Q: A cysteine sits on a strand at this site, with isoleucines on the strands nearby. It belongs to the target, a SnoaL-like protein from an unclassified Aquimarina, and the binder is a nanobody.

Target: MKKKPQEVFEDHLKAIEALNPIAVMDNYAADALFVTPEGTYKGKKEILKFYKKILPKLKNFDAKSIRQSMCSNIINLIWFVKNRNVETDIYIIINEKIQYQRCSGIIK

Starting nanobody: EVQLVESGGGVVQPGGSLRLSCAASGSIASDNLMAWYRQAPGKQRELVALILTDGTTLSADSVKGRFTISRVNAKDTVYLQMNSLRPEDTALYYCYMLDLDGLDLPHYWGQGTLVTVSS

Computed backbone of the complex, before any changes:
């Protein structure tokens, strides 16, 4: 059964909301690339380390997706973080997995 | 506004090659994503390949190893080199641009260029 990119992204958001780093990683390609202003995480192992650090911090913000735009495999999320300006993420989903992600900032 | 104009489509035999070009004009964001999508008759439009201004490229599994996307940022032009063409690559190929500079995230489509692979 083949998931559409939107379904993969929705599962990704559910895993983040559950604060479950293992579930988050289920939606990433093994060789996925996650680009941040401070550096690039290459592959599931490095991305998992990122999410283990970030997920505990996410339970304390009241950010909501302000705007989501989607063109087939390309998903942009624009969201507001309580103590920061609006942040943006781009997700590129290929073959039912997140293959590339870029964020404009890192929650500290 | 941005306008995208594709060229390079045509009729080619299986195993052949084509090179598509997409020229962008107008108010082009310095940070953007350009892509090729395709739509075969009776099918949904699907991503073929994309390139970001930092040079990062991604391709659909169905075209990996056969198609290469490239761009010249100074020209605002993206290319798709299509090798080892198969009948299933027959489609209308669309250029796409996503503006990544701001919060509005506008996107633009070209009119498409037809690629027909047939014996």
């Amino acid at each position: 059964m083949k998931k559409k990119p939107q379904e993969v992204f929705e599962d990704h958001l559910k895993a983040i909301e559950a604060l479950n780093p293992i579930a988050v990683m289920d939606n990433y390609a093994a060789d996925a690339l996650f680009v941040t202003p401070e550096g690039t995480y290459k592959g599931k192992k490095e991305i998992l380390k990122f999410y283990k650090k970030i997920l505990p911090k996410l339970k304390n913000f009241d950010a909501k997706s302000i705007r989501q735009s989607m063109c087939s495999n390309i998903i942009n999320l624009i969201w507001f973080v309580k103590n920061r300006n609006v942040e943006t993420d781009i997700y590129i989903i290929i073959n039912e997995k997140i293959q590339y992600q870029r964020c404009s900032g890192i929650i500290k | 506004e941005v306008q995208l104009v594709e060229s390079g489509g045509g009729v080619v035999q299986p195993g052949g090659s084509l090179r598509l070009s997409c020229a962008a004009s107008g108010s082009i964001a310095s940070d953007n994503l350009m892509a090729w999508y395709r739509q075969a008759p009776g099918k949904q439009r699907e991503l073929v390949a994309l390139i970001l201004t930092d040079g990062t490229t991604l391709s659909a599994d169905s075209v990996k190893g056969r198609f290469t996307i490239s761009r010249v940022n100074a020209k605002d032009t993206v290319y798709l080199q299509m090798n080892s063409l198969r009948p299933e690559d027959t489609a209308l190929y669309y250029c796409y641009m996503l503006d990544l500079d701001g919060l509005d995230l506008p996107h633009y489509w070209g009119q498409g260029t037809l690629v027909t692979v047939s014996s």

How do they meet?

A: Structures and outcomes here are computed, with each effect inferred by comparing predicted interfaces, and nothing is measured. Numbering runs sequentially along each chain, without an antibody scheme. The nanobody's Y37, Y96 and W109 gather around that cysteine, target C71. Its CDR2 covers target I92, I94 and Y100, while CDR3 reaches target I78 and I90. Each round mutates the incumbent, the best nanobody so far.

Q: What does D54->S do in CDR2?

A: It scores far below the starting design. D54 only grazes target Y100, yet with serine no reliable pose emerges. So faint a contact does not explain the loss.

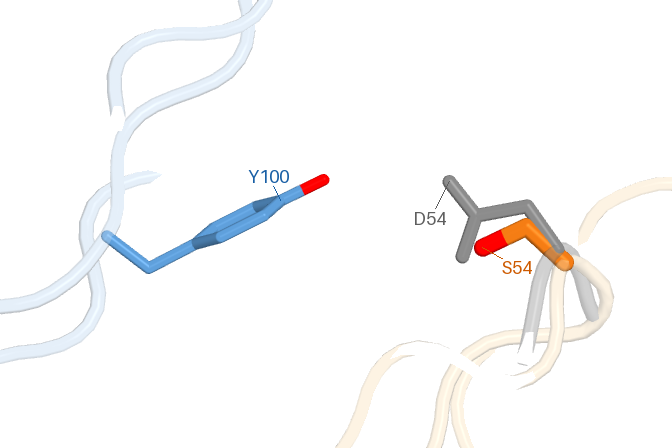
D54->S near target Y100, overlaid on the earlier pose, with the old side chain gray, the new one orange and target residues blue. Here and below, any dashes link polar atoms that lie close in one sampled model; a bond that most other predictions lack is treated as absent in the text.

Q: And Y96->I, at the base of CDR3?

A: It is superior by the score and becomes the incumbent. Tyrosine rests against target C71, which isoleucine hardly reaches. Nanobody Y37 trades its hold on target C71 for a hydrogen bond to target N73, and nanobody L47 and L98 gain hydrophobic contacts. The smaller side chain may let its neighbors settle differently.

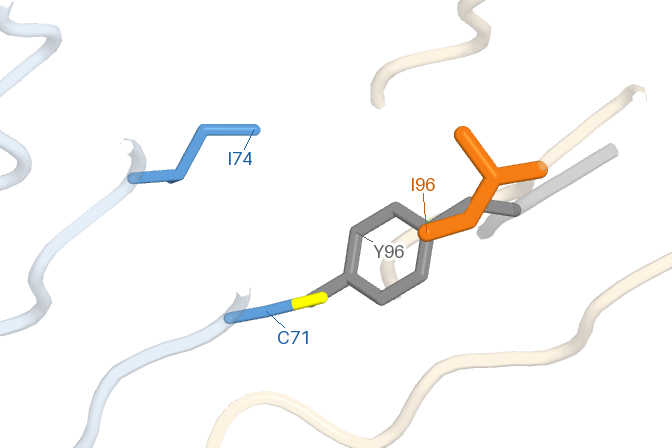
Y96->I with target C71 and I74.

Q: How does L105->V fare in CDR3?

A: It scores below the incumbent. Leucine lies across target S69, M70, I74 and N76, whereas valine keeps only N76, probably for lack of reach. Nanobody L103 also loses its backbone hydrogen bond to target N76.

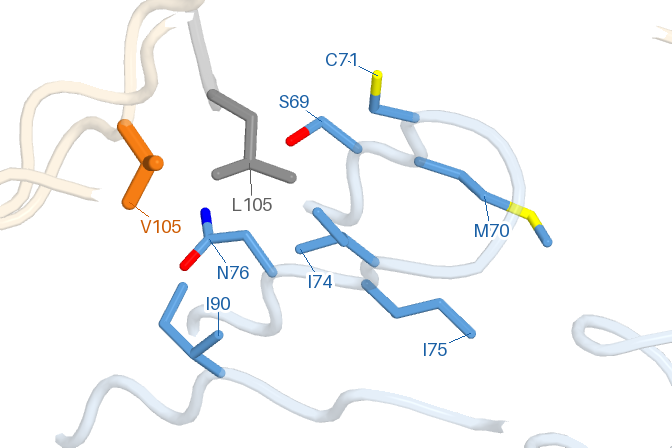
L105->V with target residues including S69, M70, I74 and N76.

Q: What about L100->I in the same loop?

A: It is predicted to weaken binding greatly. Leucine packs against target I90, and isoleucine leaves the complex without a dependable pose. Both are hydrophobic, so branching closer to the backbone may be the difficulty.

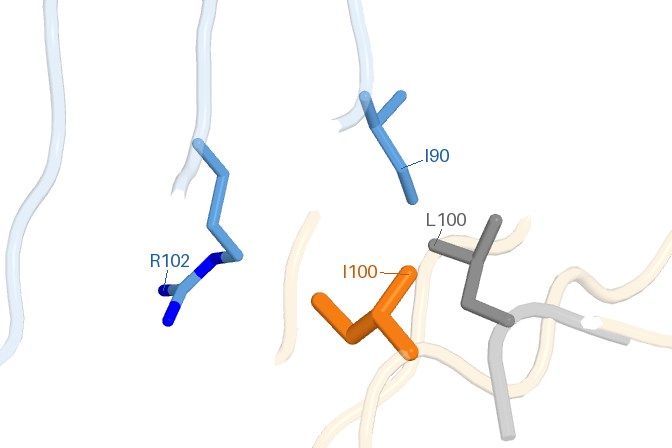
L100->I with target I90 and R102.

Q: What happens with L50->D in CDR2?

A: It is far inferior by the score. Leucine sits against target I92, while aspartate yields no convincing pose. Burying a charge on a hydrophobic surface is likely costly.

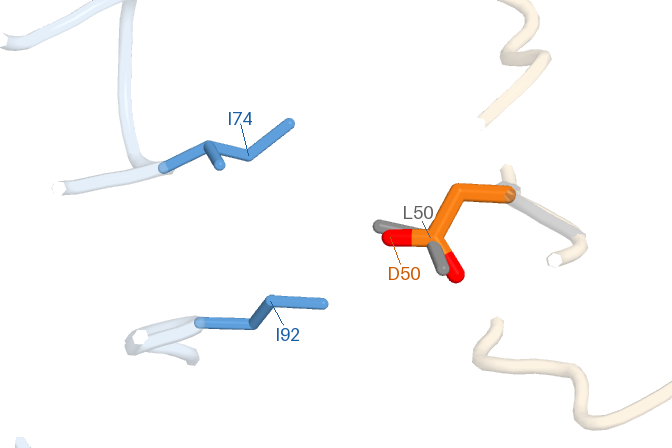
L50->D overlaid on the earlier pose, with target I74 and I92.

Q: And the uncharged L50->S?

A: It also scores far below the incumbent, again without a trustworthy pose. Charge cannot be the whole story, and losing leucine's hydrophobic cover over target I92 is a plausible common cause.

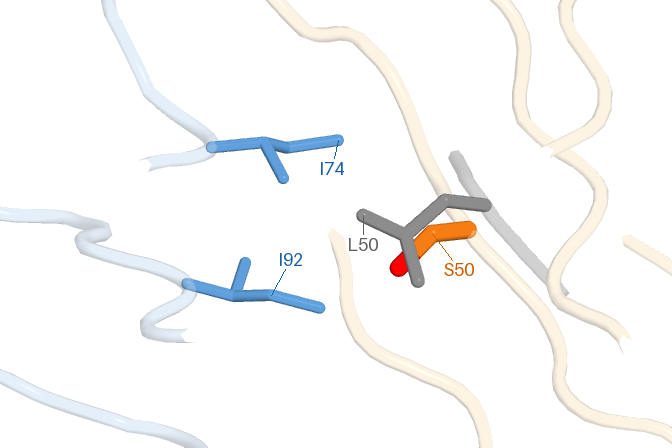
L50->S with target I74 and I92.

Q: What comes of I96->F?

A: The score is inferior, so isoleucine stays. Phenylalanine presses on target C71 and I74, where isoleucine only brushes C71, but nanobody L105 loses target I74. As with tyrosine, a ring here may crowd its neighbors.

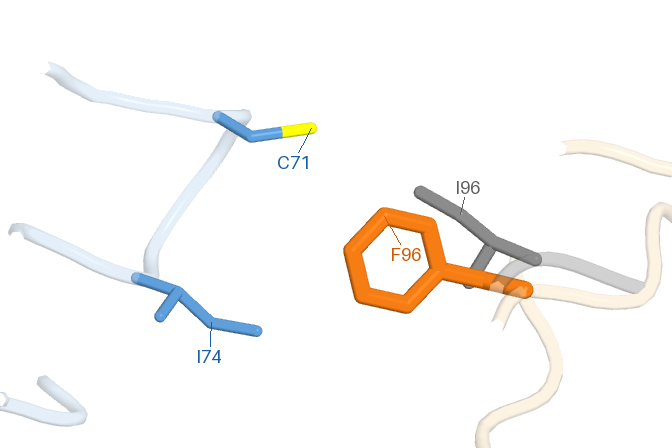
I96->F with target C71 and I74.

Q: How about H107->F in CDR3?

A: Binding is predicted to weaken. Phenylalanine keeps histidine's contact with target C71 and adds target M70. However, nanobody Y37 and L103 lose hydrogen bonds to target N73 and N76, which may outweigh the added packing.

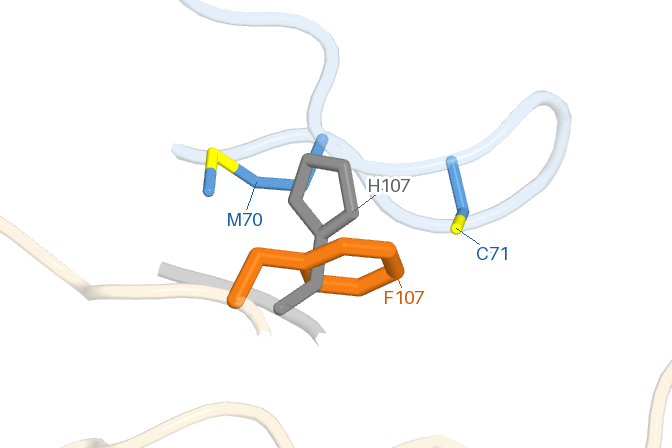
H107->F with target M70 and C71.

Q: Where does L105->H land?

A: It scores below the incumbent. Histidine hydrogen-bonds to target N76 but gives up leucine's packing on target S69, M70 and I74. The new polar contact seems poor compensation.

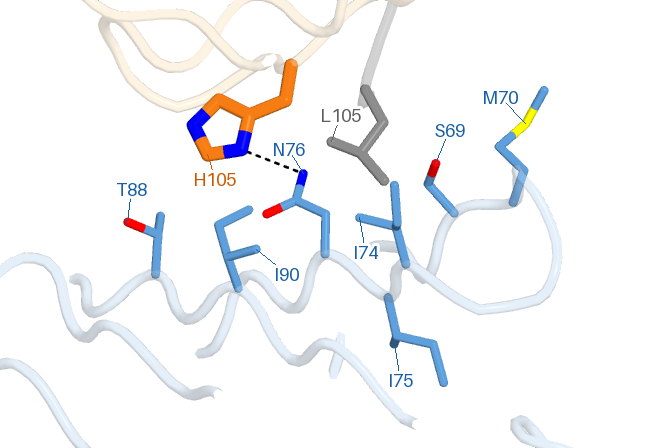
L105->H with target residues including S69, M70, I74 and N76.

Q: What does S59->F do in CDR2?

A: It scores above the incumbent and is carried forward alongside I96. Serine and phenylalanine both merely skim target I94, so the contacts leave this gain unexplained.

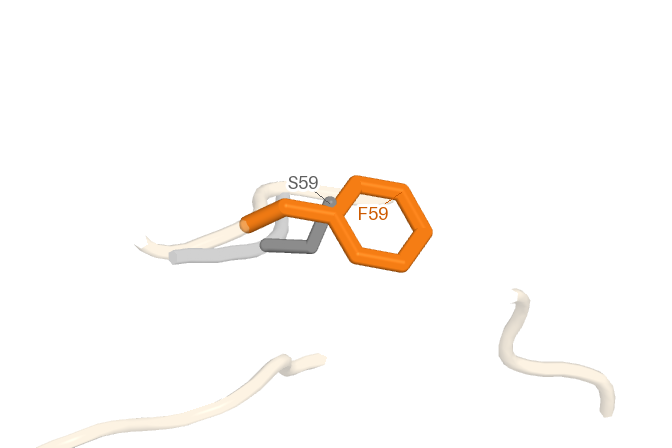
S59->F, with no target residue close enough to draw.

Q: And D104->I in CDR3?

A: The score is about level, and D104 stays. A faint touch on target S69 gives way to faint ones on target Q68 and I78, while nanobody Y37 shifts from target S72 to C71. This position looks peripheral.

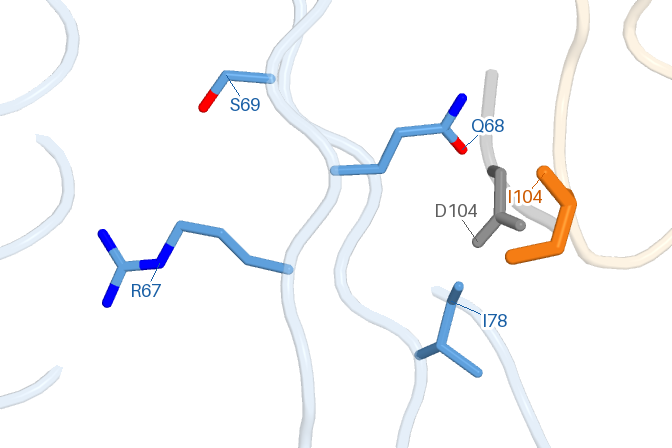
D104->I with target R67, Q68, S69 and I78.

Q: What is the effect of L50->N?

A: Predicted binding weakens sharply. Asparagine is near leucine's size but polar, and it scarcely meets target I74 and I92. Together with aspartate and serine, it suggests this spot needs a hydrophobic side chain.

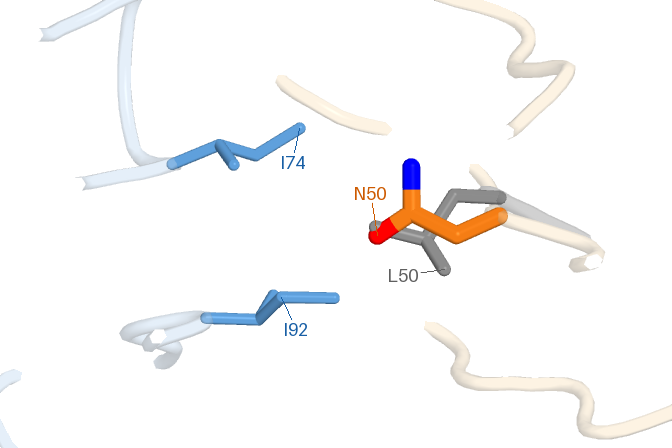
L50->N with target I74 and I92.

Q: How does D31->W fare in CDR1?

A: It is far superior by the score and joins I96 and F59 in the incumbent. Aspartate's salt bridge to target R102 disappears, and tryptophan makes no stable target contact. Elsewhere, the backbones of nanobody F59 and D61 gain hydrogen bonds to target N95 and nanobody Y37 packs against target N73, though some other packing is lost. The benefit may be indirect, through a shift in how the nanobody sits.

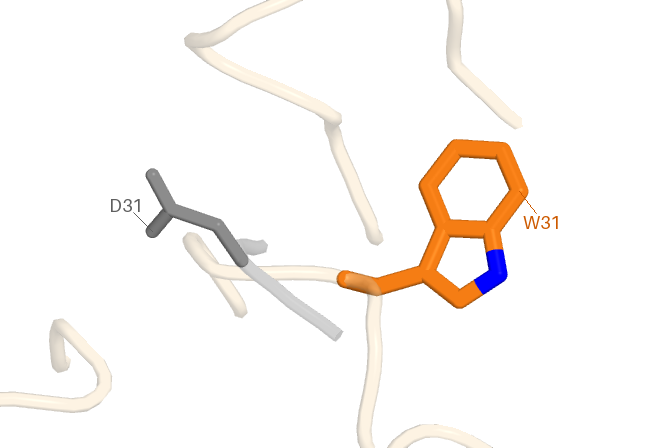
D31->W with the old binder overlaid on the new pose and no target residue close enough to draw.

Q: What about L105->F?

A: It scores far below the incumbent. Leucine now nestles among target M70, C71, I74, I75 and N76. Phenylalanine loses C71 and reaches target S69 and I90, while the backbone hydrogen bonds to target N95 vanish. The larger ring may push the nanobody out of position.

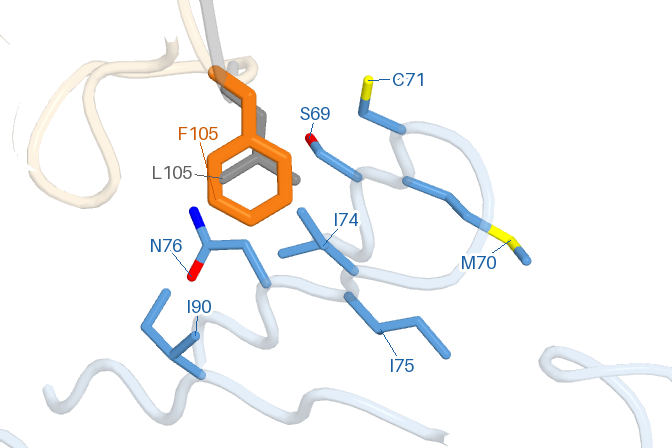
L105->F with target S69, M70, C71, I74, I75, N76 and I90.

Q: And N32->Q in CDR1?

A: Predicted binding is essentially unchanged, so N32 remains. Asparagine just grazes target R102 and glutamine has no lasting contact, so little seems at stake.

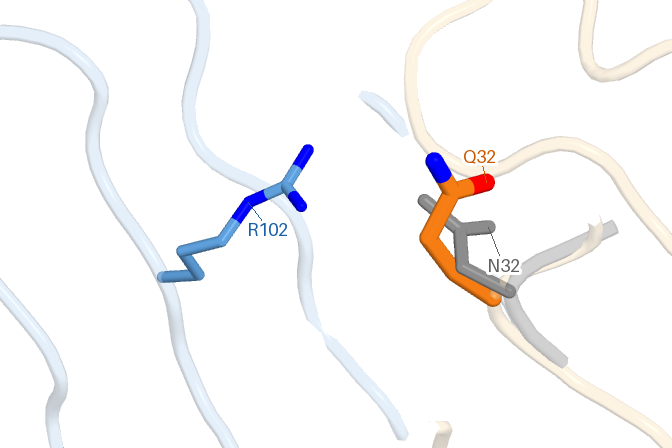
N32->Q with target R102.

Q: What does L52->W do in CDR2?

A: It is far inferior by the score. Tryptophan packs against target I92 and Y100, as leucine does, but nanobody L33 loses target I74 and nanobody Y37 loses its hydrogen bond to target S72. The bulk probably disturbs the surrounding fit.

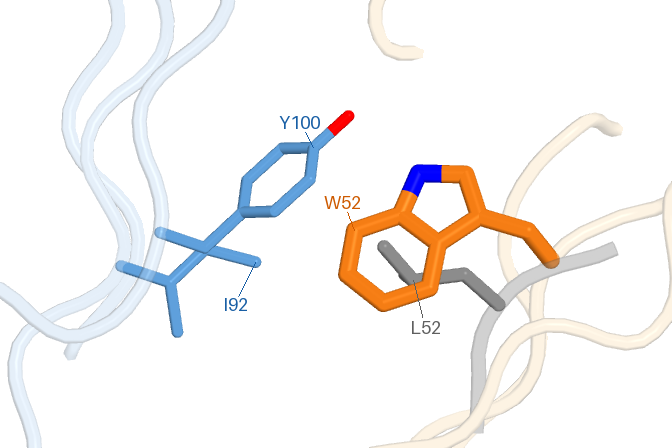
L52->W with target I92 and Y100.

Q: How does F59->I turn out?

A: It is predicted to weaken binding substantially. The backbone hydrogen bond from this position to target N95 goes, as does that of nanobody D61, and isoleucine holds no steady contact. Since phenylalanine also outscores serine, its ring may help position this stretch of backbone.

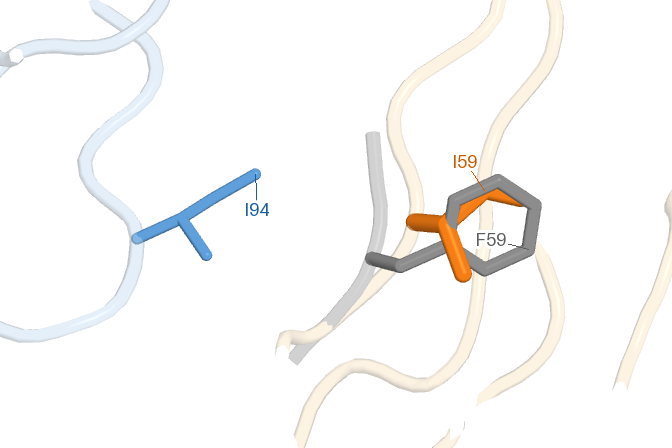
F59->I with target I94.

Q: And H107->D?

A: It scores far below the incumbent. Histidine leans on target C71, while aspartate keeps no regular contact, and hydrogen bonds to target S72 and N95 drop out elsewhere. With phenylalanine also inferior, histidine's combination of a ring and polarity may suit this spot.

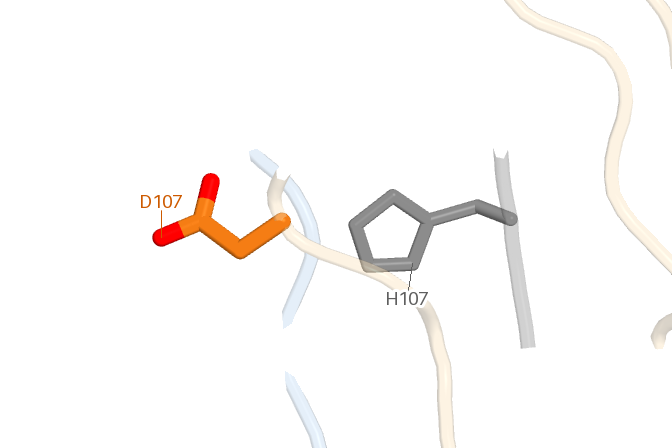
H107->D with the old binder overlaid on the new pose and no target residue close enough to draw.

Q: What happens with L105->E?

A: Predicted binding weakens greatly. Glutamate holds none of leucine's contacts along target M70, C71, I74, I75 and N76, and nanobody Y37 lets go of target S72 and N73. This largely nonpolar patch appears to favor leucine's size and chemistry over every substitute tried.

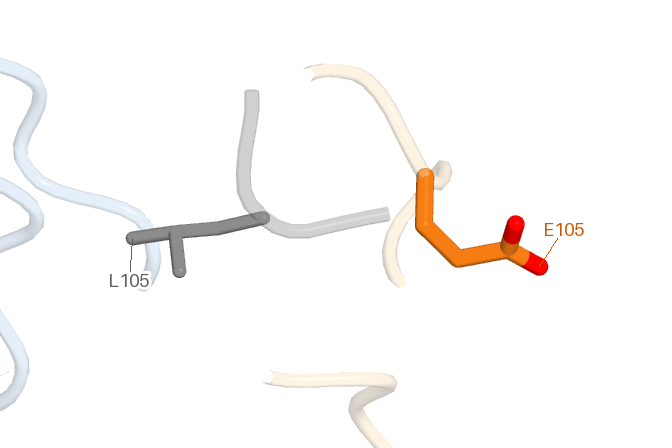
L105->E with the old binder overlaid on the new pose and no target residue close enough to draw.

Q: Which design is best overall?

A: The one combining Y96->I, S59->F and D31->W. It scores far above the start, and its interface is predicted with confidence.

Final nanobody: EVQLVESGGGVVQPGGSLRLSCAASGSIASWNLMAWYRQAPGKQRELVALILTDGTTLFADSVKGRFTISRVNAKDTVYLQMNSLRPEDTALYYCIMLDLDGLDLPHYWGQGTLVTVSS

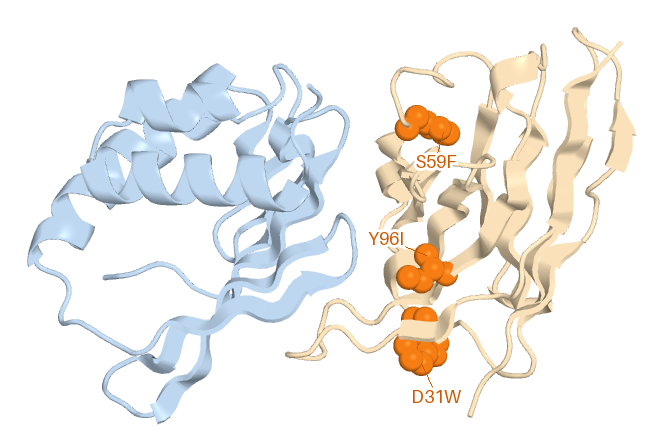
The final complex, with the target pale blue, the binder pale orange and side chains that differ from the start as orange spheres.

Q: What does this target want from a binder?

A: The predictions favor leucines over its hydrophobic strands: nanobody L50 on target I92, L52 on target I92 and Y100, L100 on target I90, and L105 around target I74. Near target C71, they prefer histidine at nanobody position 107 and isoleucine over an aromatic at 96.

Polar contacts border this packing in the final model. Nanobody Y37 bonds to target S72 and N73, F59 and D61 to target N95, and L103's backbone to target S69 and N76, while nanobody D101 pairs with target R102. The predictions also favor nanobody W31 and F59, apparently for indirect reasons, and retaining D54, while the swaps tried at 32 and 104 matter little.

They disfavor polar or charged residues at nanobody positions 50 and 105, bulky rings at 52 and 105, and even the conservative swaps to isoleucine at 100 and valine at 105. Extra contact from a single side chain tends to score worse when it comes at the expense of the surrounding fit.